The target is a bacterial hemerythrin domain-containing protein.

Target sequence: MKRHPALVPLSREHHNGLVIAQRLILGRSTNPRSPWPSAAQGQAKRLLLFFQKELQPHFNFEEIELFPRLLEWSTAGAVPWQPLLETLRDDHRVMRRMIDELSIGRDEGMSIQLRSFGEQLRAHIHVEERELFERMQKECSDEQLAEVMQLVSVYADTTGSSCSLEDD

Starting antibody Fv, numbered sequentially along each chain: VH: QVQLVQSGAEVKKPGSSVKVSCKASGGSFNNYVISWVRQAPGQGLEWMGRITPLLDFTNYAQKFQGRVTITADKSTSTAYMELSSLRSEDTAVYYCARADTSDPGRYYYFAMDVWGQGTAVTVSS VL: DIQMTQSPSSLSASVGDRVTITCRASQSVDDYLSWYQQKPGKAPKLLIYAANKLESGVPSRFSGSGSGTDFTLTITSLQPEDFATYYCQQGNFMGSTFGQGTKVEIK

Backbone model:
């Protein structure tokens, strides 16, 4: 399904997340023009920077602006949003805890932590693209998607310039 | 025993910079996370930022972003904090403090279990 | 940044009293909360981490409770050496914030 314009900026951030997730899972980049550190400590630093600058703002936008509106827009007789949104909030909490653990800088087990985060992030993004965004496009009214577009536009302006990562 | 020993008191003019050192002894510096915390006269504690020396990764409080630089030299087990564009309201005692990463029961919480003695910095014309 | 609000700002109590100090976070911090004691002219001393875990060497009269946004430090039998200022602190990967402090004075 073609991504609705209101959601395109979020899907671009998801693409960057999927590139990072693949590099974490493999321990390397397959794109020679976009290298990835070979040592786990370098990879951890790159992940922490990506989380700080991109993932945490993305999770915050979803939790503060997007998810509450989906709950507010729920109607009687429709499939409730709450179970999906609770799963997504829990994923965010788990990933924040994994980042806290990684950031203390313990060398033992770091490669396992990096791979586990990559797998968690990839699975989370797939749920958001295939279930959350697909359902929003099917069930939200044109007026509701226009409101989402405004919220996403403000969010994109406050997070500054975003650059797409080259595909692996 | 683990100790953090800081550099001595400093008097600075507005607009200048100060760099405070924090030397660790009695432990493995690569297992530390070092925070910097300041306290103006009669005021509370204010967190400025943190470094994870093993990763060379820093995190700064929003208030200090752009004025503070925190670094570490693993070969000398020393952390540094540099604050630029000093103003009179930067007059404070500056502390370094560590969170030990070798205790799995508590390192996730960034609790600061060892503190330096503090460095008084006075900013006056 | 997460804001941490302590209350009261100060209190006076007698030796043997039960003292409680509260700390409220502007958003959930789970159990990522620590308590510190500071005496005049000294560096802070860690008392409690993970909301309710007592630091080694800290007397058992100190205890912490709470999770999420509301936290309490309790001293069950105040001693003369407990007059000090107490701070709560939240911390995670994104940063750390102290409460403004609570001064405990012994009558």
């Amino acid at each position: 399904m073609k991504r609705h314009p209101a959601l395109v900026p979020l899907s671009r951030e998801h693409h960057n997340g999927l590139v990072i997730a693949q590099r974490l899972i493999l321990g390397r980049s397959t794109n020679p023009r976009s290298p990835w550190p070979s040592a786990a400590q370098g990879q951890a630093k790159r992940l922490l920077l990506f989380f700080q600058k991109e993932l945490q703002p993305h999770f915050n936008f979803e939790e503060i602006e997007l998810f509450p509106r989906l709950l507010e827009w729920s109607t009687a007789g429709a499939v409730p949003w709450q179970p999906l949104l609770e799963t997504l909030r829990d994923d965010h909490r788990v990933m924040r805890r994994m980042i806290d653990e990684l950031s203390i800088g313990r060398d033992e087990g770091m490669s396992i932590q990096l791979r586990s985060f990559g797998e968690q992030l990839r699975a989370h993004i797939h749920v958001e693209e295939r279930e959350l965004f697909e359902r929003m496009q099917k069930e939200c009214s044109d007026e509701q998607l226009a409101e989402v577009m405004q919220l996403v536009s403000v969010y994109a302006d406050t997070t500054g310039s975003s650059c797409s990562l080259e595909d692996d | 025993q683990v100790q953090l020993v800081q550099s001595g008191a400093e008097v600075k003019k507005p607009g200048s910079s100060v760099k405070v050192s924090c030397k660790a002894s009695g432990g493995s510096f690569n297992n530390y996370v070092i925070s910097w915390v300041r306290q103006a006269p009669g005021q509370g504690l204010e967190w400025m930022g943190r470094i994870t020396p093993l990763l060379d990764f820093t995190n700064y409080a929003q208030k200090f972003q752009g004025r503070v630089t925190i670094t570490a030299d693993k070969s000398t087990s020393t952390a540094y904090m540099e604050l630029s564009s000093l103003r009179s309201e930067d007059t404070a005692v500056y502390y370094c403090a560590r969170a030990d990463t070798s205790d799995p029961g508590r390192y996730y919480y960034f609790a600061m279990d060892v503190w330096g003695q503090g460095t008084a910095v006075t900013v006056s014309s | 940044d997460i804001q941490m609000t302590q209350s009261p700002s100060s209190l006076s109590a007698s030796v043997g009293d039960r003292v409680t100090i509260t700390c409220r976070a502007s958003q959930s911090v789970d159990d990522y909360l620590s308590w510190y004691q500071q005496k005049p002219g000294k560096a802070p001393k860690l008392l409690i981490y993970a909301a309710n875990k007592l630091e080694s060497g800290v007397p058992s009269r100190f205890s912490g409770s709470g999770s999420g946004t509301d936290f309490t430090l309790t001293i069950t039998s105040l001693q003369p050496e407990d007059f000090a200022t107490y701070y709560c602190q939240q911390g995670n990967f994104m940063g750390s914030t102290f409460g403004q402090g609570t001064k405990v004075e012994i009558k």

Every structure and binding outcome here is computed, and none has been measured.

The first mutant makes two light-chain replacements, Y to F at position 32 and F to Y at position 93, and ranks far lower than the starting design, our initial reference. In the reference, Y32 (CDR-L1) hydrogen-bonds to target R97 and D100, which phenylalanine's side chain cannot do. F93 (CDR-L3) lies among target L48, F51, Q52, I99, D100 and S103. The mutant cannot be placed reliably, so its contacts are unknown.

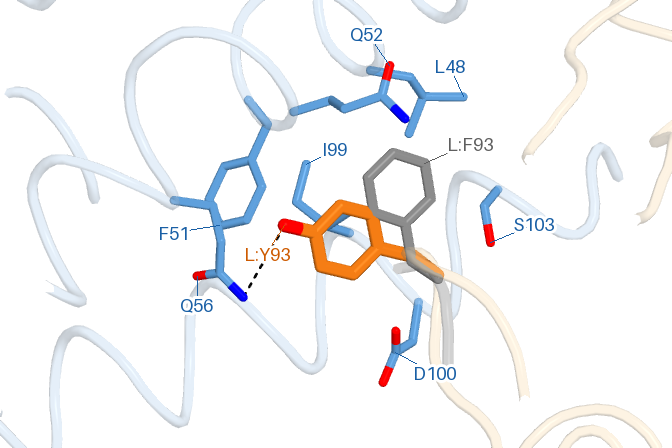
Light-chain F to Y at 93 near target L48, F51 and I99, with the old side chain gray, the new one orange and target residues blue. Only one of the repeated predictions is pictured each time, with dashes for its possible hydrogen bonds; only those that persist from model to model count as bonds in the text.

The next mutant combines heavy-chain L to F at positions 54 and 55, heavy-chain S to N at 102, and light-chain F to Y at 93. Predicted binding is reduced. Y93 adds a hydrogen bond to the target's L48 backbone, but heavy-chain T52 and D56 lose theirs to the backbone of target S103 and K45. The bulkier rings may unsettle CDR-H2.

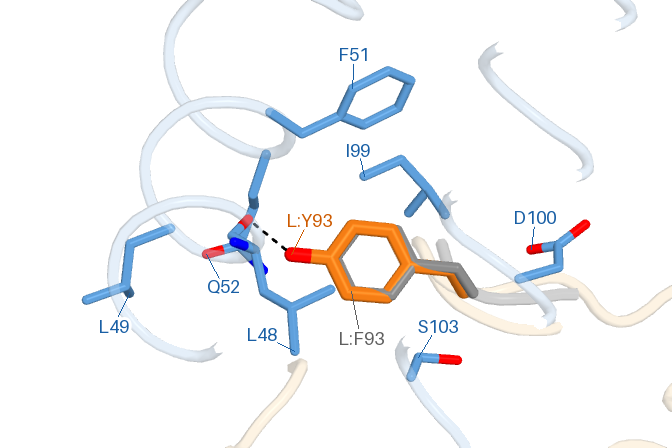
Light-chain F to Y at 93 beside target L48, F51 and S103.

Heavy-chain S to W at position 102, with light-chain D to E at 30, gives a better predicted binder and becomes the reference. W102 finds no lasting contact. E30, however, reaches target R93, whereas aspartate had no steady partner. A longer acidic side chain plausibly suits that arginine, though the replacements are not tested separately.

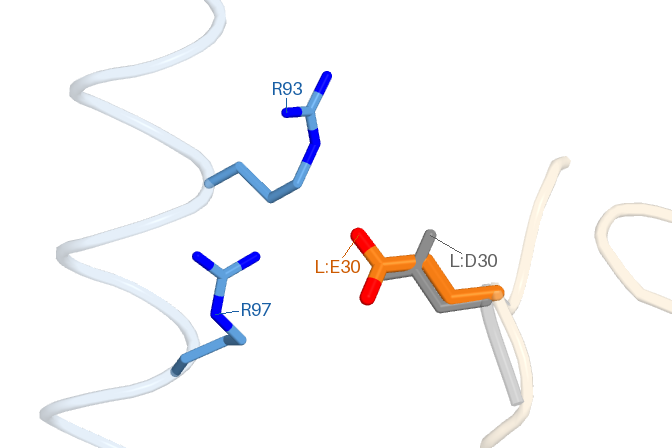
Light-chain D to E at 30 with target R93 and R97.

Pairing heavy-chain T to R at position 101 with light-chain F to Y at 93 is disfavored by the calculation. R101, in CDR-H3, gains contact with target R106 but brings like charges together. Y93 gives up target L48 and S103, and its neighbor M94 loses target F51.

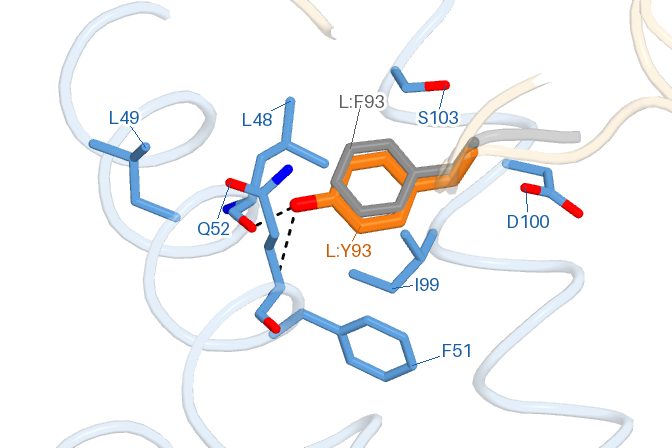
Light-chain F to Y at 93 among target L48, F51, Q52 and S103.

With heavy-chain F to K at position 57 and Y to N at 108, the design ranks lower. K57 keeps target L48 but loses L49, while N108 gives up target R97 and E101. The salt bridge from heavy-chain D56 to target K45 also disappears. Both aromatic rings seem to supply surface that these polar substitutes cannot.

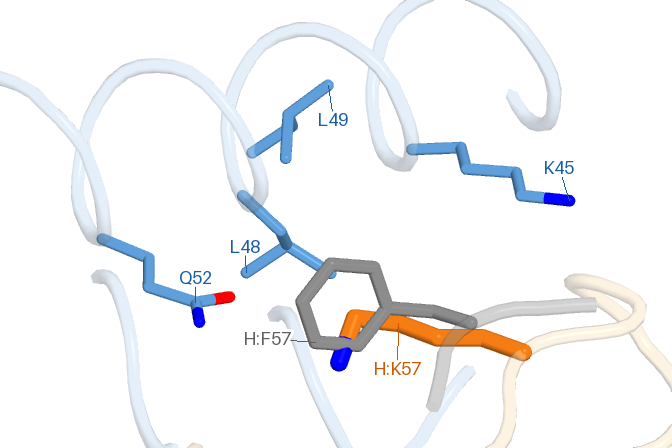
Heavy-chain F to K at 57 near target K45, L48 and L49.

Two heavy-chain replacements, D to W at position 56 and Y to W at 107, yield what is expected to be a much weaker binder. D56 held target K45 through a salt bridge and a backbone hydrogen bond, and the uncharged W56 only grazes it. W107 also loses tyrosine's contact with target I104.

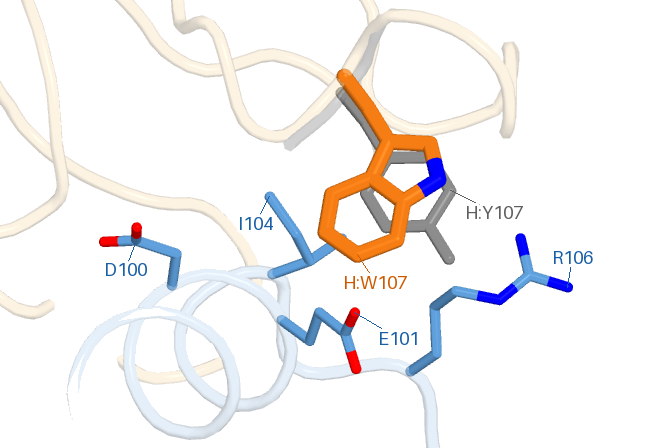
Heavy-chain Y to W at 107 near target I104 and R106.

Light-chain E to W at position 30, together with F to Y at 93, sharply reduces predicted binding. W30 still meets target R93, but without a complementary charge. Y93 loses target L48, Q52 and S103, and light-chain M94 loses target F51 and Q56, suggesting a looser fit for CDR-L3.

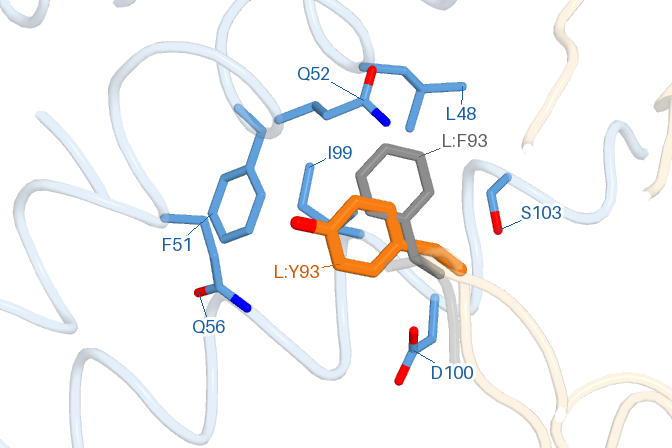
Light-chain F to Y at 93 with target L48, F51, Q52 and Q56.

Next come heavy-chain L to M at position 55 and Y to N at 107, plus light-chain Y to H at 32 and G to S at 91. This mutant ranks higher, and all four are carried forward. Flexible M55 trades target M110 for K45, and adjacent L54 gains a backbone hydrogen bond to target Q41. N107 and H32 stay against target I104 and D100, respectively, while S91 has no steady partner. Several contacts are lost too, including a hydrogen bond to D100, so the gain has no clear source.

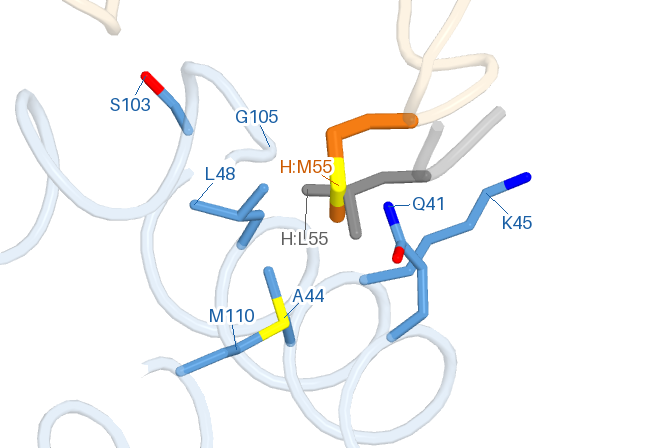
Heavy-chain L to M at 55 among target Q41, A44, K45 and M110.

Heavy-chain D to A at position 56 and N to W at 107 make a far poorer predicted binder. W107 keeps target I104 and adds E101, but alanine abandons target K45. The missing salt bridge is the likely problem, although both mutants lacking D56 also carry W107.

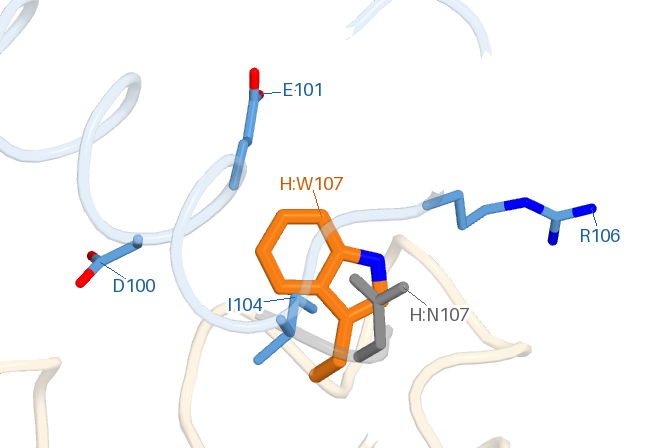
Heavy-chain N to W at 107 beside target E101 and I104.

The calculation strongly disfavors light-chain E to S at position 30 combined with N to L at 92. Short, neutral S30 loses target R93, while L92 settles against target R97. The whole antibody shifts, forming a salt bridge between heavy-chain R50 and target D100 but losing CDR-H2's backbone hydrogen bonds to target Q41 and K45.

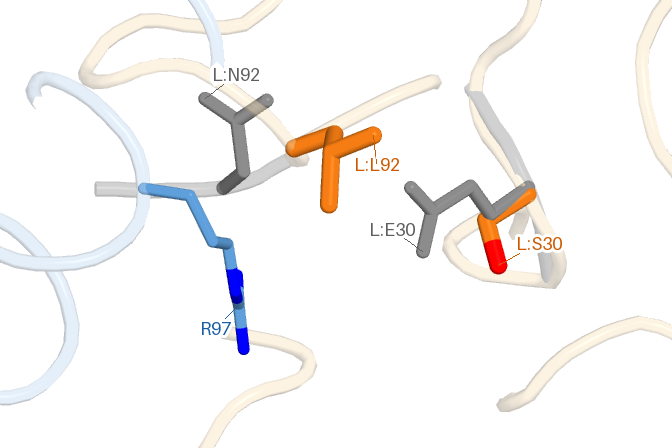
Light-chain E to S at 30 and N to L at 92 near target R97, with the old binder overlaid on the new pose.

Heavy-chain F to K at position 57 returns alongside light-chain F to Y at 93, and ranks far lower. No dependable binding arrangement emerges. Both phenylalanines touch target L48 and Q52 in the reference, so making them more polar may weaken a shared, largely hydrophobic patch.

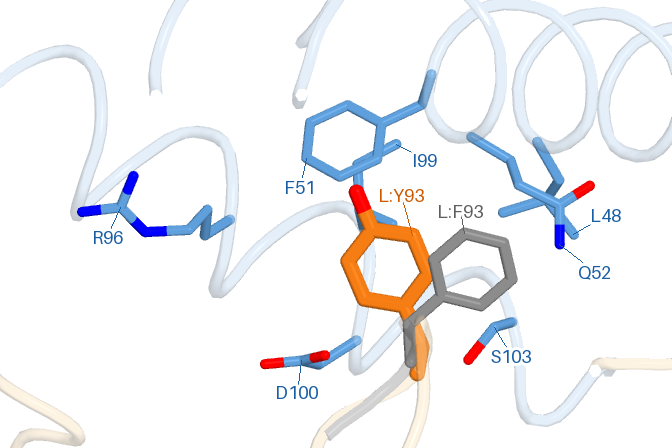
Light-chain F to Y at 93 near target L48, F51 and I99, with the mutant overlaid on the reference pose.

After heavy-chain Y to F at position 108 and light-chain N to S at 92, predicted binding is essentially unchanged, and the reference stays. F108 covers target R97, D100 and E101 just as tyrosine did, suggesting that the ring matters more than the hydroxyl. S92, like asparagine, only brushes target D100.

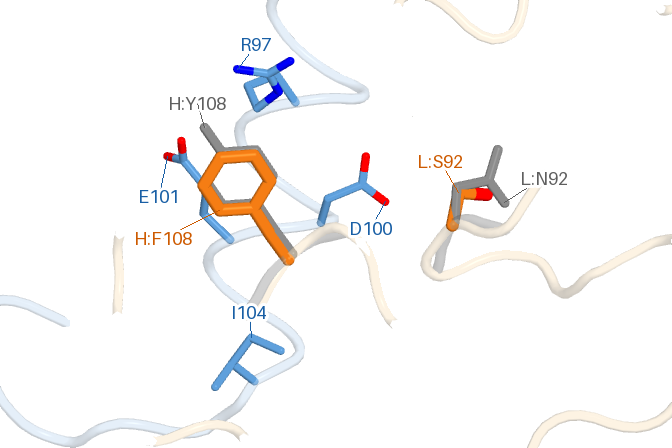
Heavy-chain Y to F at 108 and light-chain N to S at 92 near target R97, D100 and E101.

In heavy-chain CDR-H1, N to S at position 30 and V to I at 33 improve predicted binding, giving a new reference. Position 30 has no steady contact either way. The longer I33 just reaches target I104, and heavy-chain T101 gains contact with target R106. A snugger fit is possible, but these small differences explain little.

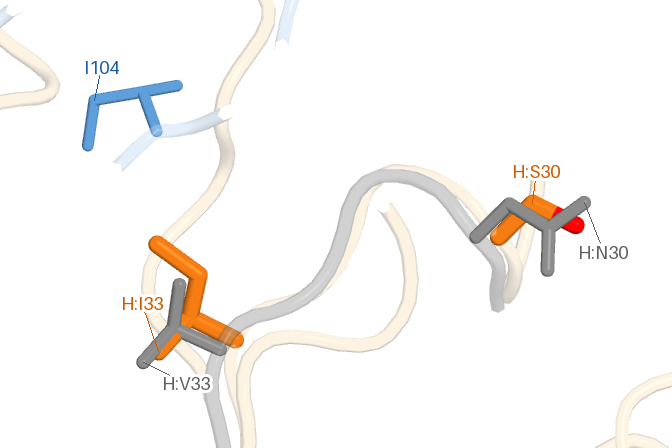
Heavy-chain V to I at 33 and N to S at 30 with target I104.

A mutant with heavy-chain N to Q at position 31 and L to Y at 54 is a poorer predicted binder. Y54 adds a hydrogen bond to target D107 and more contact with Q41. Yet Q31 loses a faint touch on target R106, and heavy-chain T101 loses R106 too, which may outweigh those gains.

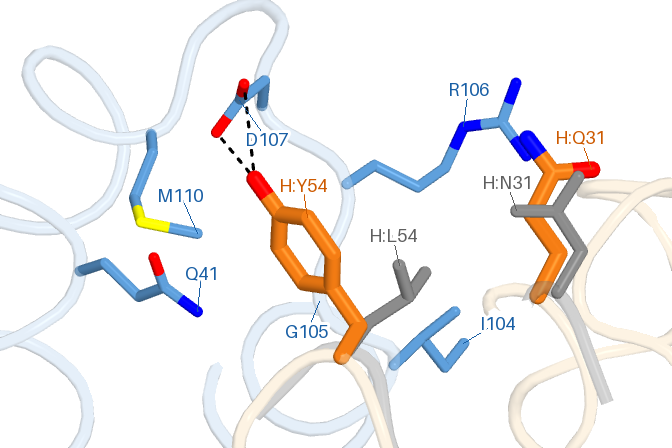
Heavy-chain L to Y at 54 and N to Q at 31 near target Q41, R106 and D107.

The best design overall is the reference that gained heavy-chain S30 and I33. It also carries heavy-chain M55, W102 and N107 and light-chain E30, H32 and S91, and is expected to be a much stronger binder than the start, with a confidently modelled interface.

Final sequence: VH: QVQLVQSGAEVKKPGSSVKVSCKASGGSFSNYIISWVRQAPGQGLEWMGRITPLMDFTNYAQKFQGRVTITADKSTSTAYMELSSLRSEDTAVYYCARADTWDPGRNYYFAMDVWGQGTAVTVSS VL: DIQMTQSPSSLSASVGDRVTITCRASQSVEDHLSWYQQKPGKAPKLLIYAANKLESGVPSRFSGSGSGTDFTLTITSLQPEDFATYYCQQSNFMGSTFGQGTKVEIK

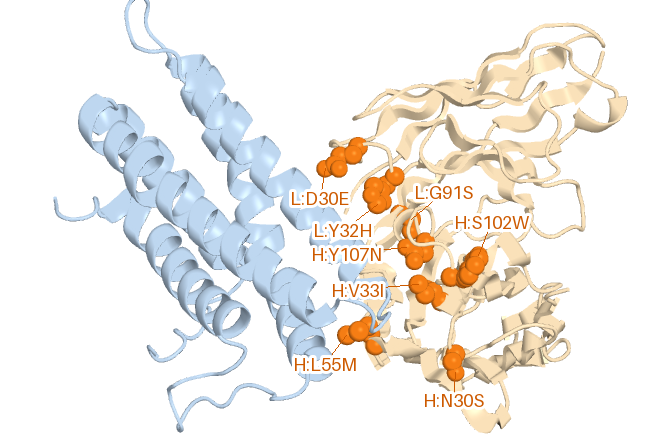
The final complex, with the target pale blue, the binder pale orange and side chains that differ from the start as orange spheres.

For this target, the predictions favor a hydrophobic center with matched charges around it. Light-chain F93 and M94 and heavy-chain F57 cover the helical patch around target L48, L49, F51 and Q52. Beside them, heavy-chain L54 and M55 offer nonpolar, nonaromatic side chains near target Q41 and G105. Acidic residues suit the target's basic ones: heavy-chain D56 for K45, light-chain E30 for R93 and light-chain D31 for R97. Target D100 takes a hydrogen bond from light-chain H32 and lies against an aromatic ring at heavy-chain 108, while heavy-chain T101, N107 and F110 surround target I104.

The calculations discourage removing the acids at heavy-chain 56 or light-chain 30. They also disfavor mutants with tyrosine at light-chain 93, lysine at heavy-chain 57, tryptophan at heavy-chain 107 or aromatics at heavy-chain 54. Each of these came with other replacements, so the warnings rest on recurring patterns rather than isolated tests.